The target, a bacterial plasmid stabilization protein: MTPISILHEAEIELWEAVQFYENRCAGLGLDFEREIKAAIELIQRSPGRWPLRKDGTRRYLIHRFPYFVVYLIHKGHVWIIAFAHCRRKPGYWSGRARRAEPRRRRRRE

The starting design, a 68-residue minibinder: MSKLIYRARIRAVDVETGEVRGEPELKAKSPEALEKLIEKRRKSHKELQKYFPGRKSEIKVKYLPPIQ

Backbone model:
């Protein structure tokens, strides 16, 4: 099973969306989380299913909510780098791919 | 005659660093309904933890004063 992890900035976006939907209707934030979990499982089972974009990311559109799961595959590991609302400017996550690596390179030597 | 809204702030707190990852506020029309939302949130958070390796967090609950 392909390892999958959520980048910290994406985790923040997840919590922001959960709060947004919960504020709209009690329980809707939990519905969003449920949809996110289903999307993650689908991506984990077939990471290469969705088209590779020029920026090295892939995108999965969530059916019930206007959000993309933006992810990449690096050295056999799936990194979710954004939960992007469809109205956000495409590519705003562009600096995050470096933070998806298992360890950032140390500055000295 | 006013109807109260019962509230709690839910914080996901990193166990090693203390960083707060999110602070959604739960609102309900009764204390019992609020407790059910909190429990559902705890279960959902536990299920998501496996996707945040190296960033374990705990749910902290702060009850807020009810509002009208």
């Amino acid at each position: 099973m392909t390892p999958i992890s959520i980048l910290h900035e994406a985790e923040i976006e997840l919590w922001e969306a959960v709060q947004f939907y919960e504020n709209r209707c009690a329980g809707l934030g939990l519905d969003f989380e449920r949809e996110i979990k289903a999307a993650i499982e689908l991506i984990q089972r077939s990471p290469g299913r969705w088209p590779l974009r020029k920026d090295g990311t892939r995108r999965y559109l969530i059916h019930r909510f206007p959000y993309f799961v933006v992810y990449l595959i690096h050295k056999g590991h799936v990194w979710i780098i954004a939960f992007a609302h469809c109205r956000r400017k495409p590519g705003y996550w562009s600096g995050r791919a470096r933070r998806a690596e298992p360890r950032r390179r140390r500055r000295r030597e | 005659m006013s109807k109260l809204i019962y509230r709690a702030r839910i914080r996901a707190v990193d166990v090693e660093t203390g960083e707060v990852r999110g602070e959604p506020e739960l609102k309900a029309k009764s204390p019992e309904a609020l407790e059910k939302l909190i429990e559902k949130r705890r279960k959902s958070h536990k299920e998501l933890q496996k996707y945040f390796p190296g960033r374990k967090s705990e749910i902290k609950v702060k009850y807020l004063p009810p509002i009208q």

The site is mostly a helical face of the target, where hydrophobic Leu14, Trp15, Val18 and Leu30 lie among charged Glu11, Glu22, Glu33 and Lys37. Beside it, a target strand carries Ile4, Ser5 and Ile6. The binder covers this surface with its strands, first helix and loops. Below, target residues are always labelled as such, and all others are the binder's.

All structures and outcomes here are computed, and would take experiments to confirm. Each mutant is made from, and compared with, the best design so far, called the working design.

## Leucine 48 to aspartate

This mutant scores far below the starting design. Leu48, in the first helix, rests against target Lys37, and with aspartate there is no reliable model of the complex. A charge opposite to lysine's might look attractive, but aspartate probably gives up nonpolar packing, and it also suits helices poorly.

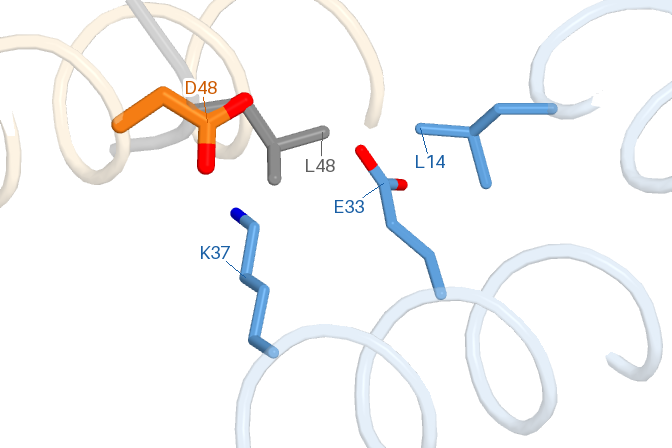
Leucine 48 (gray) to aspartate (orange), with target Leu14, Glu33 and Lys37 in blue. Dashes in these pictures mark polar contacts in a single prediction; only those that persist from model to model count as bonds in the text.

## Leucine 48 to glutamate

Glutamate at position 48 is also predicted to weaken binding greatly, and again the binder cannot be placed with confidence. Glutamate is longer and more at home in a helix, so the likelier problem is the charge itself, which replaces leucine's hydrocarbon near target Glu33.

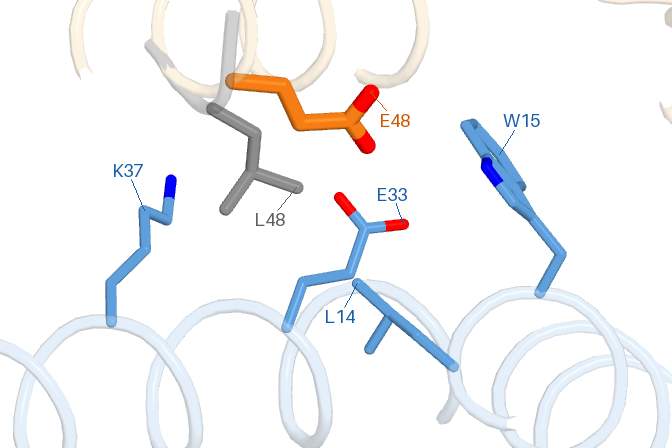
Leucine 48 to glutamate, overlaid on the earlier pose, with target Leu14, Trp15, Glu33 and Lys37.

## Phenylalanine 52 to valine

This mutation is predicted to be harmless but no improvement, so Phe52 stays. From the loop after the first helix, its ring touches target Ile6 and Glu11, while valine reaches only the latter. Glu19, Arg41 and Arg55 also lose polar contacts, with no evident net cost.

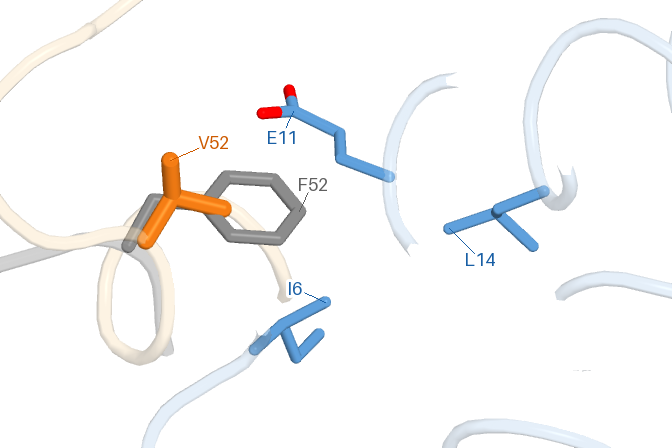
Phenylalanine 52 to valine, with target Ile6, Glu11 and Leu14.

## Glutamate 19 to aspartate, arginine 55 to methionine

The pair underperforms in silico and is dropped. Glu19 hydrogen-bonds to target His8, while Arg55 bonds to the backbone of target Ile6, lies against target His8 and forms a salt bridge with target Glu11. Neither replacement in these loops holds a steady contact. The lost polar links plausibly explain the decline, though the two effects cannot be separated.

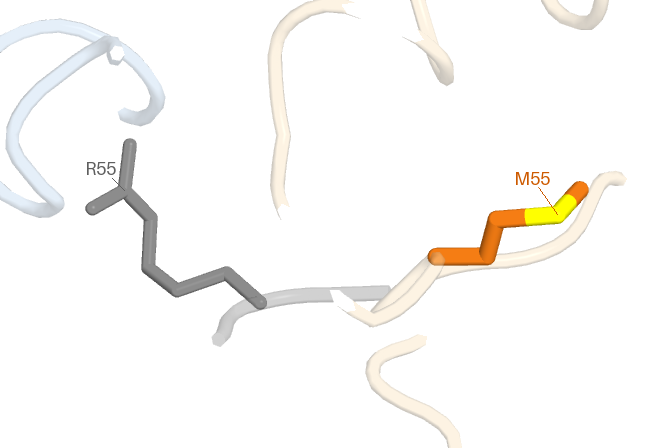
Arginine 55 to methionine, with the old binder overlaid on the new pose and no target residue near enough to draw.

## Arginine 21 to phenylalanine, tyrosine 51 to proline

The predicted effect is strongly negative, and no dependable pose emerges. Arg21, on the second strand, forms a salt bridge with target Glu11. Tyr51, in the first helix, nestles against target Ile4, Ile6 and Ile40 and shares a backbone hydrogen bond with target Ile6. Phenylalanine removes the charge, while proline removes the aromatic ring and may distort the helix. Either could be responsible.

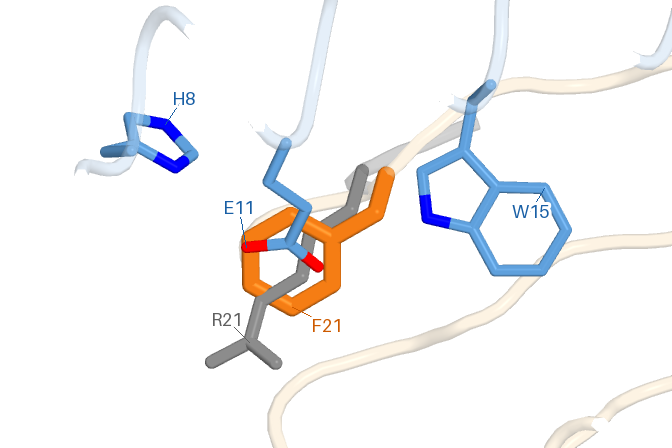
Arginine 21 to phenylalanine, overlaid on the earlier pose, with target His8, Glu11 and Trp15.

## Leucine 48 to aspartate, phenylalanine 52 to valine

Together these score far below the working design, which is still the starting sequence. The complex is too uncertain for its contacts to be read. Since valine alone is neutral and aspartate alone is very damaging, the loss of Leu48 is the likely cause.

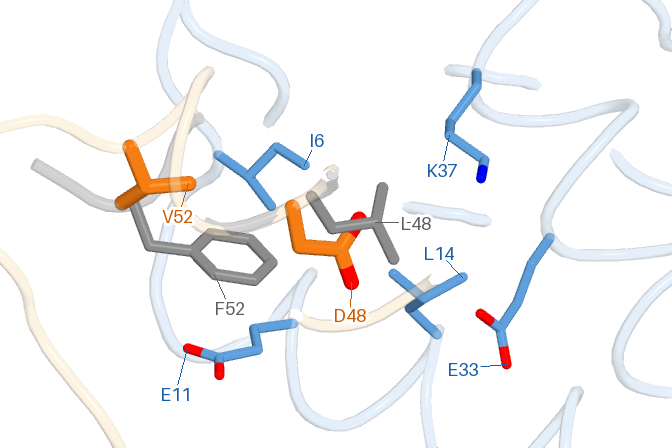
Leucine 48 to aspartate and phenylalanine 52 to valine, overlaid on the earlier pose, with target Ile6, Glu11, Leu14, Glu33 and Lys37.

## Histidine 45 to phenylalanine

This mutant scores about level with the working design and is not kept. Either ring reaches from the first helix to target Trp15. Leu48 and Phe52 gain contact with that tryptophan while Ala12 loses it, suggesting that the packing is merely redistributed.

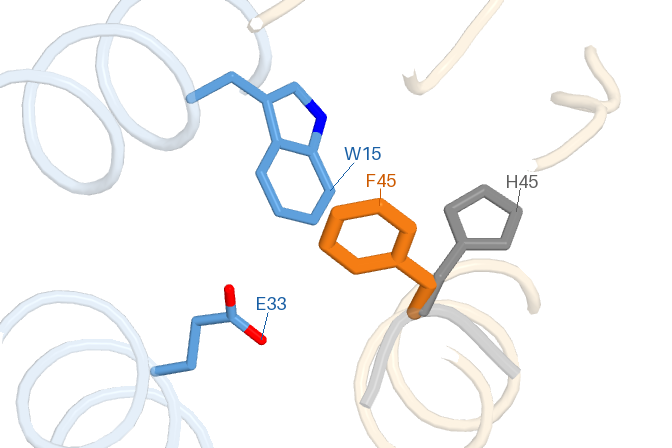
Histidine 45 to phenylalanine, with target Trp15 and Glu33.

## Proline 53 to serine

Serine here is predicted to strengthen binding greatly, and this mutant becomes the working design. Pro53, in the loop after the first helix, simply leans on target Ser5. Ser53 hydrogen-bonds to the backbone of target Ile6, including through its own backbone, and touches target Trp79. Unlike proline, serine has a backbone NH and a hydroxyl, which probably lets the loop pair with the target strand.

The surroundings shift too. Phe52 gains target Leu14 and Arg21 gains target His8 and Ile12, while Arg55 loses its hydrogen bond and salt bridge and Glu19 its hydrogen bond.

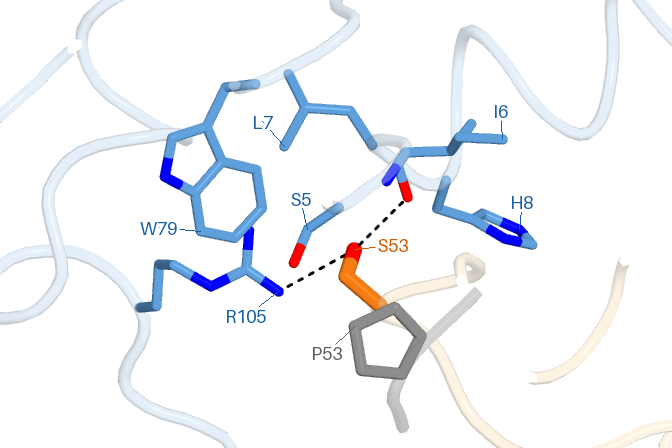
Proline 53 to serine, with the old binder overlaid on the new pose, near target Ser5, Ile6, Leu7, His8 and Trp79.

## Proline 24 to valine

This mutant outperforms the working design in silico, so Val24 joins Ser53. In the working design, Pro24 on the second strand touches target Gln19 and Glu22, whereas valine meets target Trp15 and Glu22. Ile59 also reaches that tryptophan as Arg21 and His45 leave it. Valine is branched, hydrophobic and well suited to strands, so it may help both the packing and the fold.

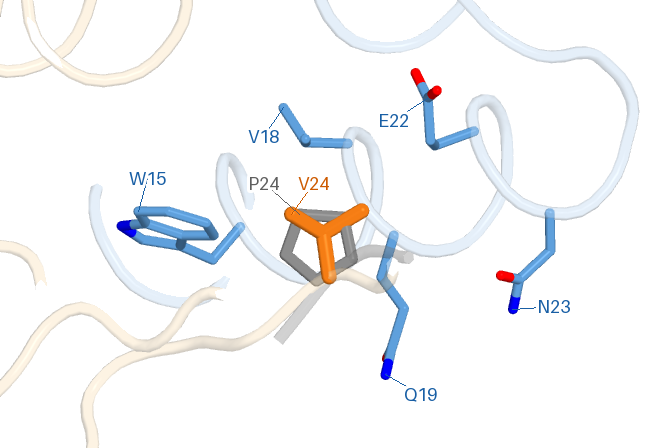
Proline 24 to valine, with target Trp15, Val18, Gln19, Glu22 and Asn23.

## Alanine 12 to isoleucine, phenylalanine 52 to serine

This combination is predicted to be very harmful. On the first strand, Ile12 touches target Trp15 as alanine does, but Val24 and Ile59 lose their hold on that ring. Ser52 keeps none of phenylalanine's contacts with target Ile6, Glu11 and Leu14. A vacated hydrophobic patch, crowding at the tryptophan, or both could account for the result.

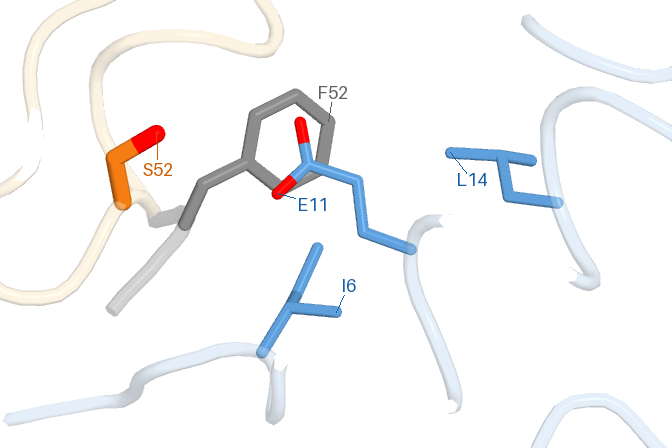
Phenylalanine 52 to serine, with target Ile6, Glu11 and Leu14.

## Lysine 40 to glutamine

The predicted effect is neutral, and Lys40 stays. Both side chains lie against target Leu30 from the first helix, so this contact seems to need their hydrocarbon stretch more than a positive charge.

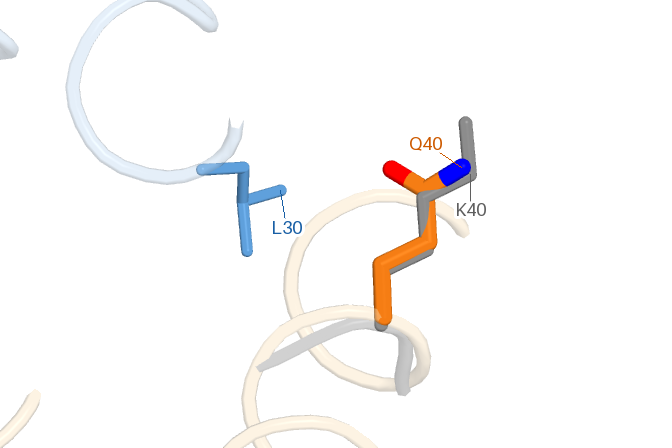
Lysine 40 to glutamine, with target Leu30.

## Arginine 21 to histidine

Histidine scores about the same as arginine and is not adopted. It trades the salt bridge with target Glu11 for a hydrogen bond, keeps target His8 and loses target Ile12. Another polar partner for the glutamate appears to be enough.

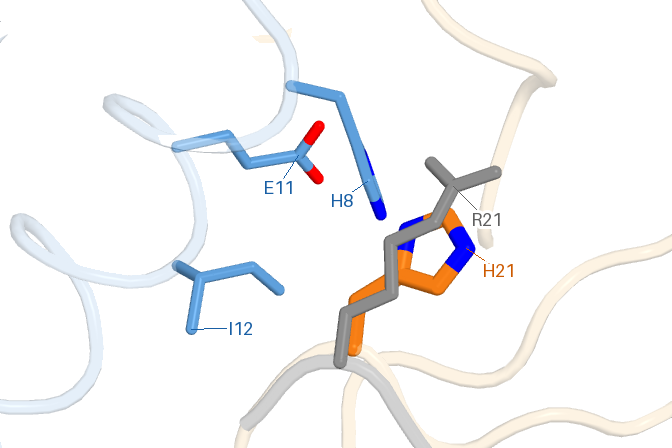
Arginine 21 to histidine, with target His8, Glu11 and Ile12.

## Phenylalanine 52 to methionine

Predicted binding is essentially unchanged, so Phe52 remains. Methionine covers target Ile6 and Glu11 but misses target Leu14. Together with the valine result, this suggests that the position accepts hydrophobic side chains of several shapes.

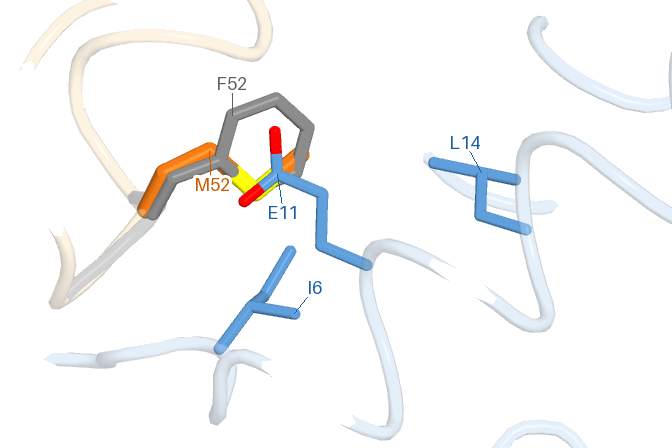
Phenylalanine 52 to methionine, with target Ile6, Glu11 and Leu14.

## Arginine 41 to histidine, arginine 55 to glycine

The predicted effect is positive, and both mutations are carried forward with Val24 and Ser53. Arg41, in the first helix, touches target Leu30 and forms a salt bridge with target Glu33. His41 keeps the leucine contact and hydrogen-bonds to both target Glu22 and Glu33. Elsewhere, Glu19 regains target His8 and Val24 reaches target Val18.

Arg55 has no steady target contact by now, and neither does Gly55. The visible changes point toward histidine, but glycine could be easing the loop, so the credit belongs to the pair.

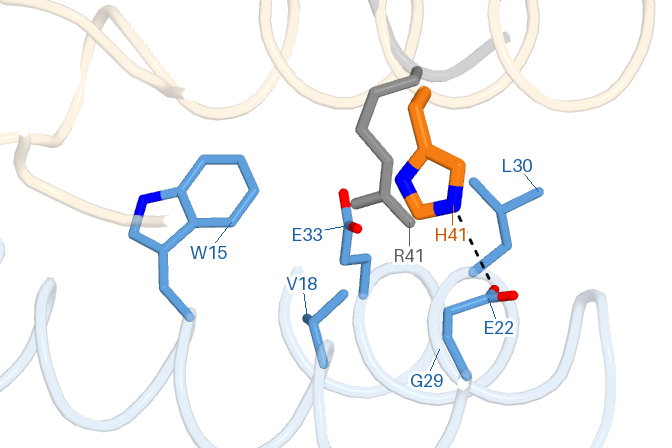
Arginine 41 to histidine, with target Trp15, Val18, Glu22, Gly29, Leu30 and Glu33.

## Glutamate 19 to aspartate, isoleucine 59 to valine

This mutant performs on a par with the working design in silico and is set aside. Both side chains get shorter: Asp19 lets go of target His8, and Val59, on the third strand, of target Trp15. His41 also loses its bond to target Glu33. These contacts appear dispensable in this design.

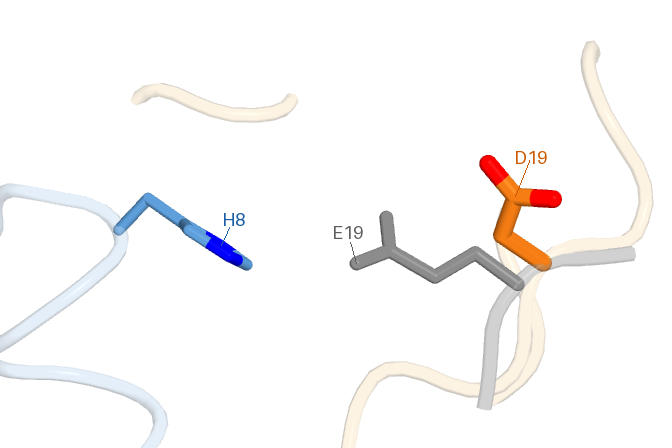
Glutamate 19 to aspartate, with target His8.

## Histidine 41 to tyrosine

Tyrosine is predicted to neither help nor harm, and His41 stays. The larger ring spreads over target Val18, Glu22, Gly29, Leu30 and Glu33, with hydrogen bonds to target Glu22 and the backbone of target Leu30. Meanwhile Leu37 loses target Leu30 and His45 loses target Trp15, which may offset the wider coverage.

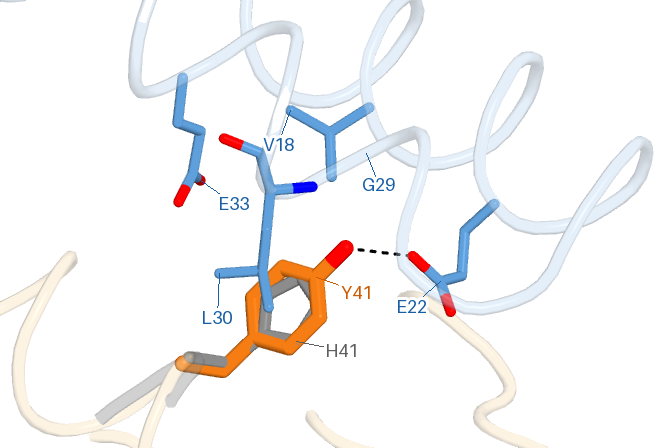
Histidine 41 to tyrosine, with target Val18, Glu22, Gly29, Leu30 and Glu33.

## Leucine 37 to methionine

This mutant scores level with the working design, which stands. Leu37, in the first helix, meets target Leu30, whereas methionine meets target Ala26. His41 also parts from target Glu22, and the contacts do not explain why that carries no apparent cost.

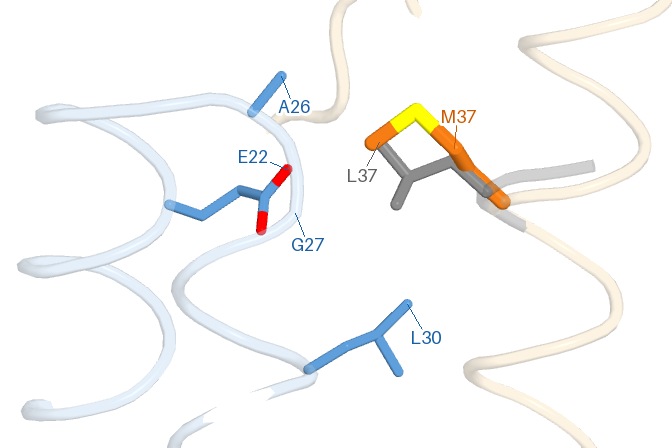
Leucine 37 to methionine, with target Glu22, Ala26, Gly27 and Leu30.

## Glutamate 25 to arginine

Reversing this charge has no clear predicted effect, so Glu25 stays. Both residues make a backbone hydrogen bond from the second strand to target Gln19, and arginine also rests against it. A link through the backbone probably cares little about the side chain.

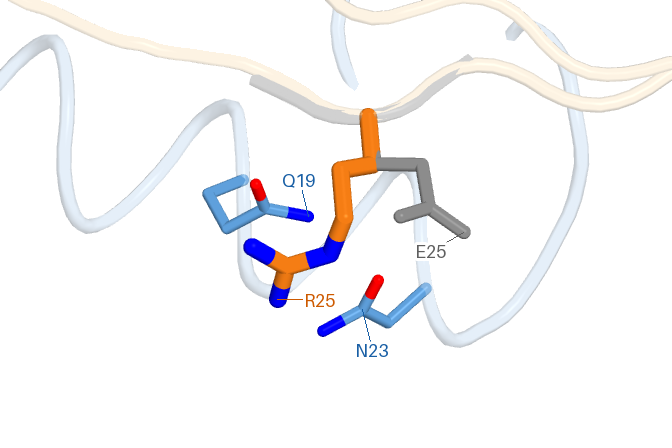
Glutamate 25 to arginine, with target Gln19 and Asn23.

## Serine 44 to histidine

The mutation is predicted to be harmless, with no gain to carry forward. Histidine preserves serine's hydrogen bond from the first helix to target Glu33 and adds packing there and on target Leu30. Neighbouring His45 and Leu48 lose contacts, perhaps cancelling the benefit.

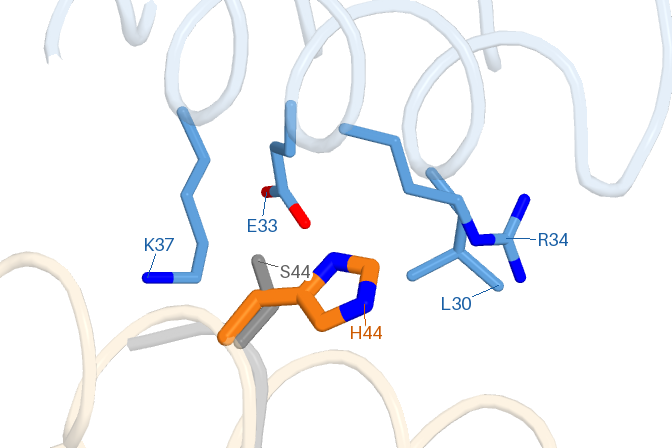
Serine 44 to histidine, with target Leu30, Glu33, Arg34 and Lys37.

## What the target wants from a binder

The best design overall: MSKLIYRARIRAVDVETGEVRGEVELKAKSPEALEKLIEKHRKSHKELQKYFSGGKSEIKVKYLPPIQ

It combines proline 24 to valine, arginine 41 to histidine, proline 53 to serine and arginine 55 to glycine. It scores far above the start, and its interface is predicted with confidence.

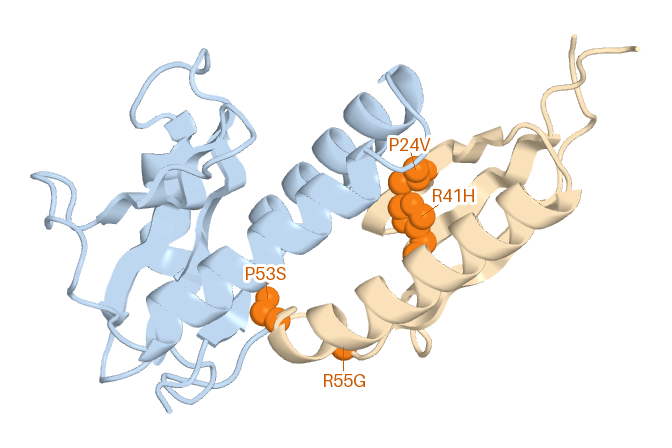
The final complex, with the target pale blue, the binder pale orange and the side chains that differ from the start as orange spheres.

The predictions favor backbone pairing with the target strand at Ile6, supplied by Tyr51 and Ser53, with serine in place of proline giving the largest gain. Between them, position 52 appears to need a hydrophobic side chain, though not necessarily a ring. On the target's helical face, they favor valine at 24 against target Trp15 and Val18, and leucine at 48 against target Lys37.

The target's glutamates are well served by hydrogen-bond donors: arginine or histidine at 21 for target Glu11, histidine or tyrosine at 41 for target Glu22, and serine or histidine at 44 for target Glu33. Positions 25, 37, 40 and 45 tolerate the replacements tried, and extra contacts alone do not ensure a gain.

The clearest thing to avoid is an acidic residue at 48. Proline at 51 with phenylalanine at 21, and serine at 52 with isoleucine at 12, are also strongly disfavored, though only as tested in pairs. Position 55 seems to depend on context: replacing arginine accompanies a predicted loss while it engages the target, and a predicted gain once it no longer does.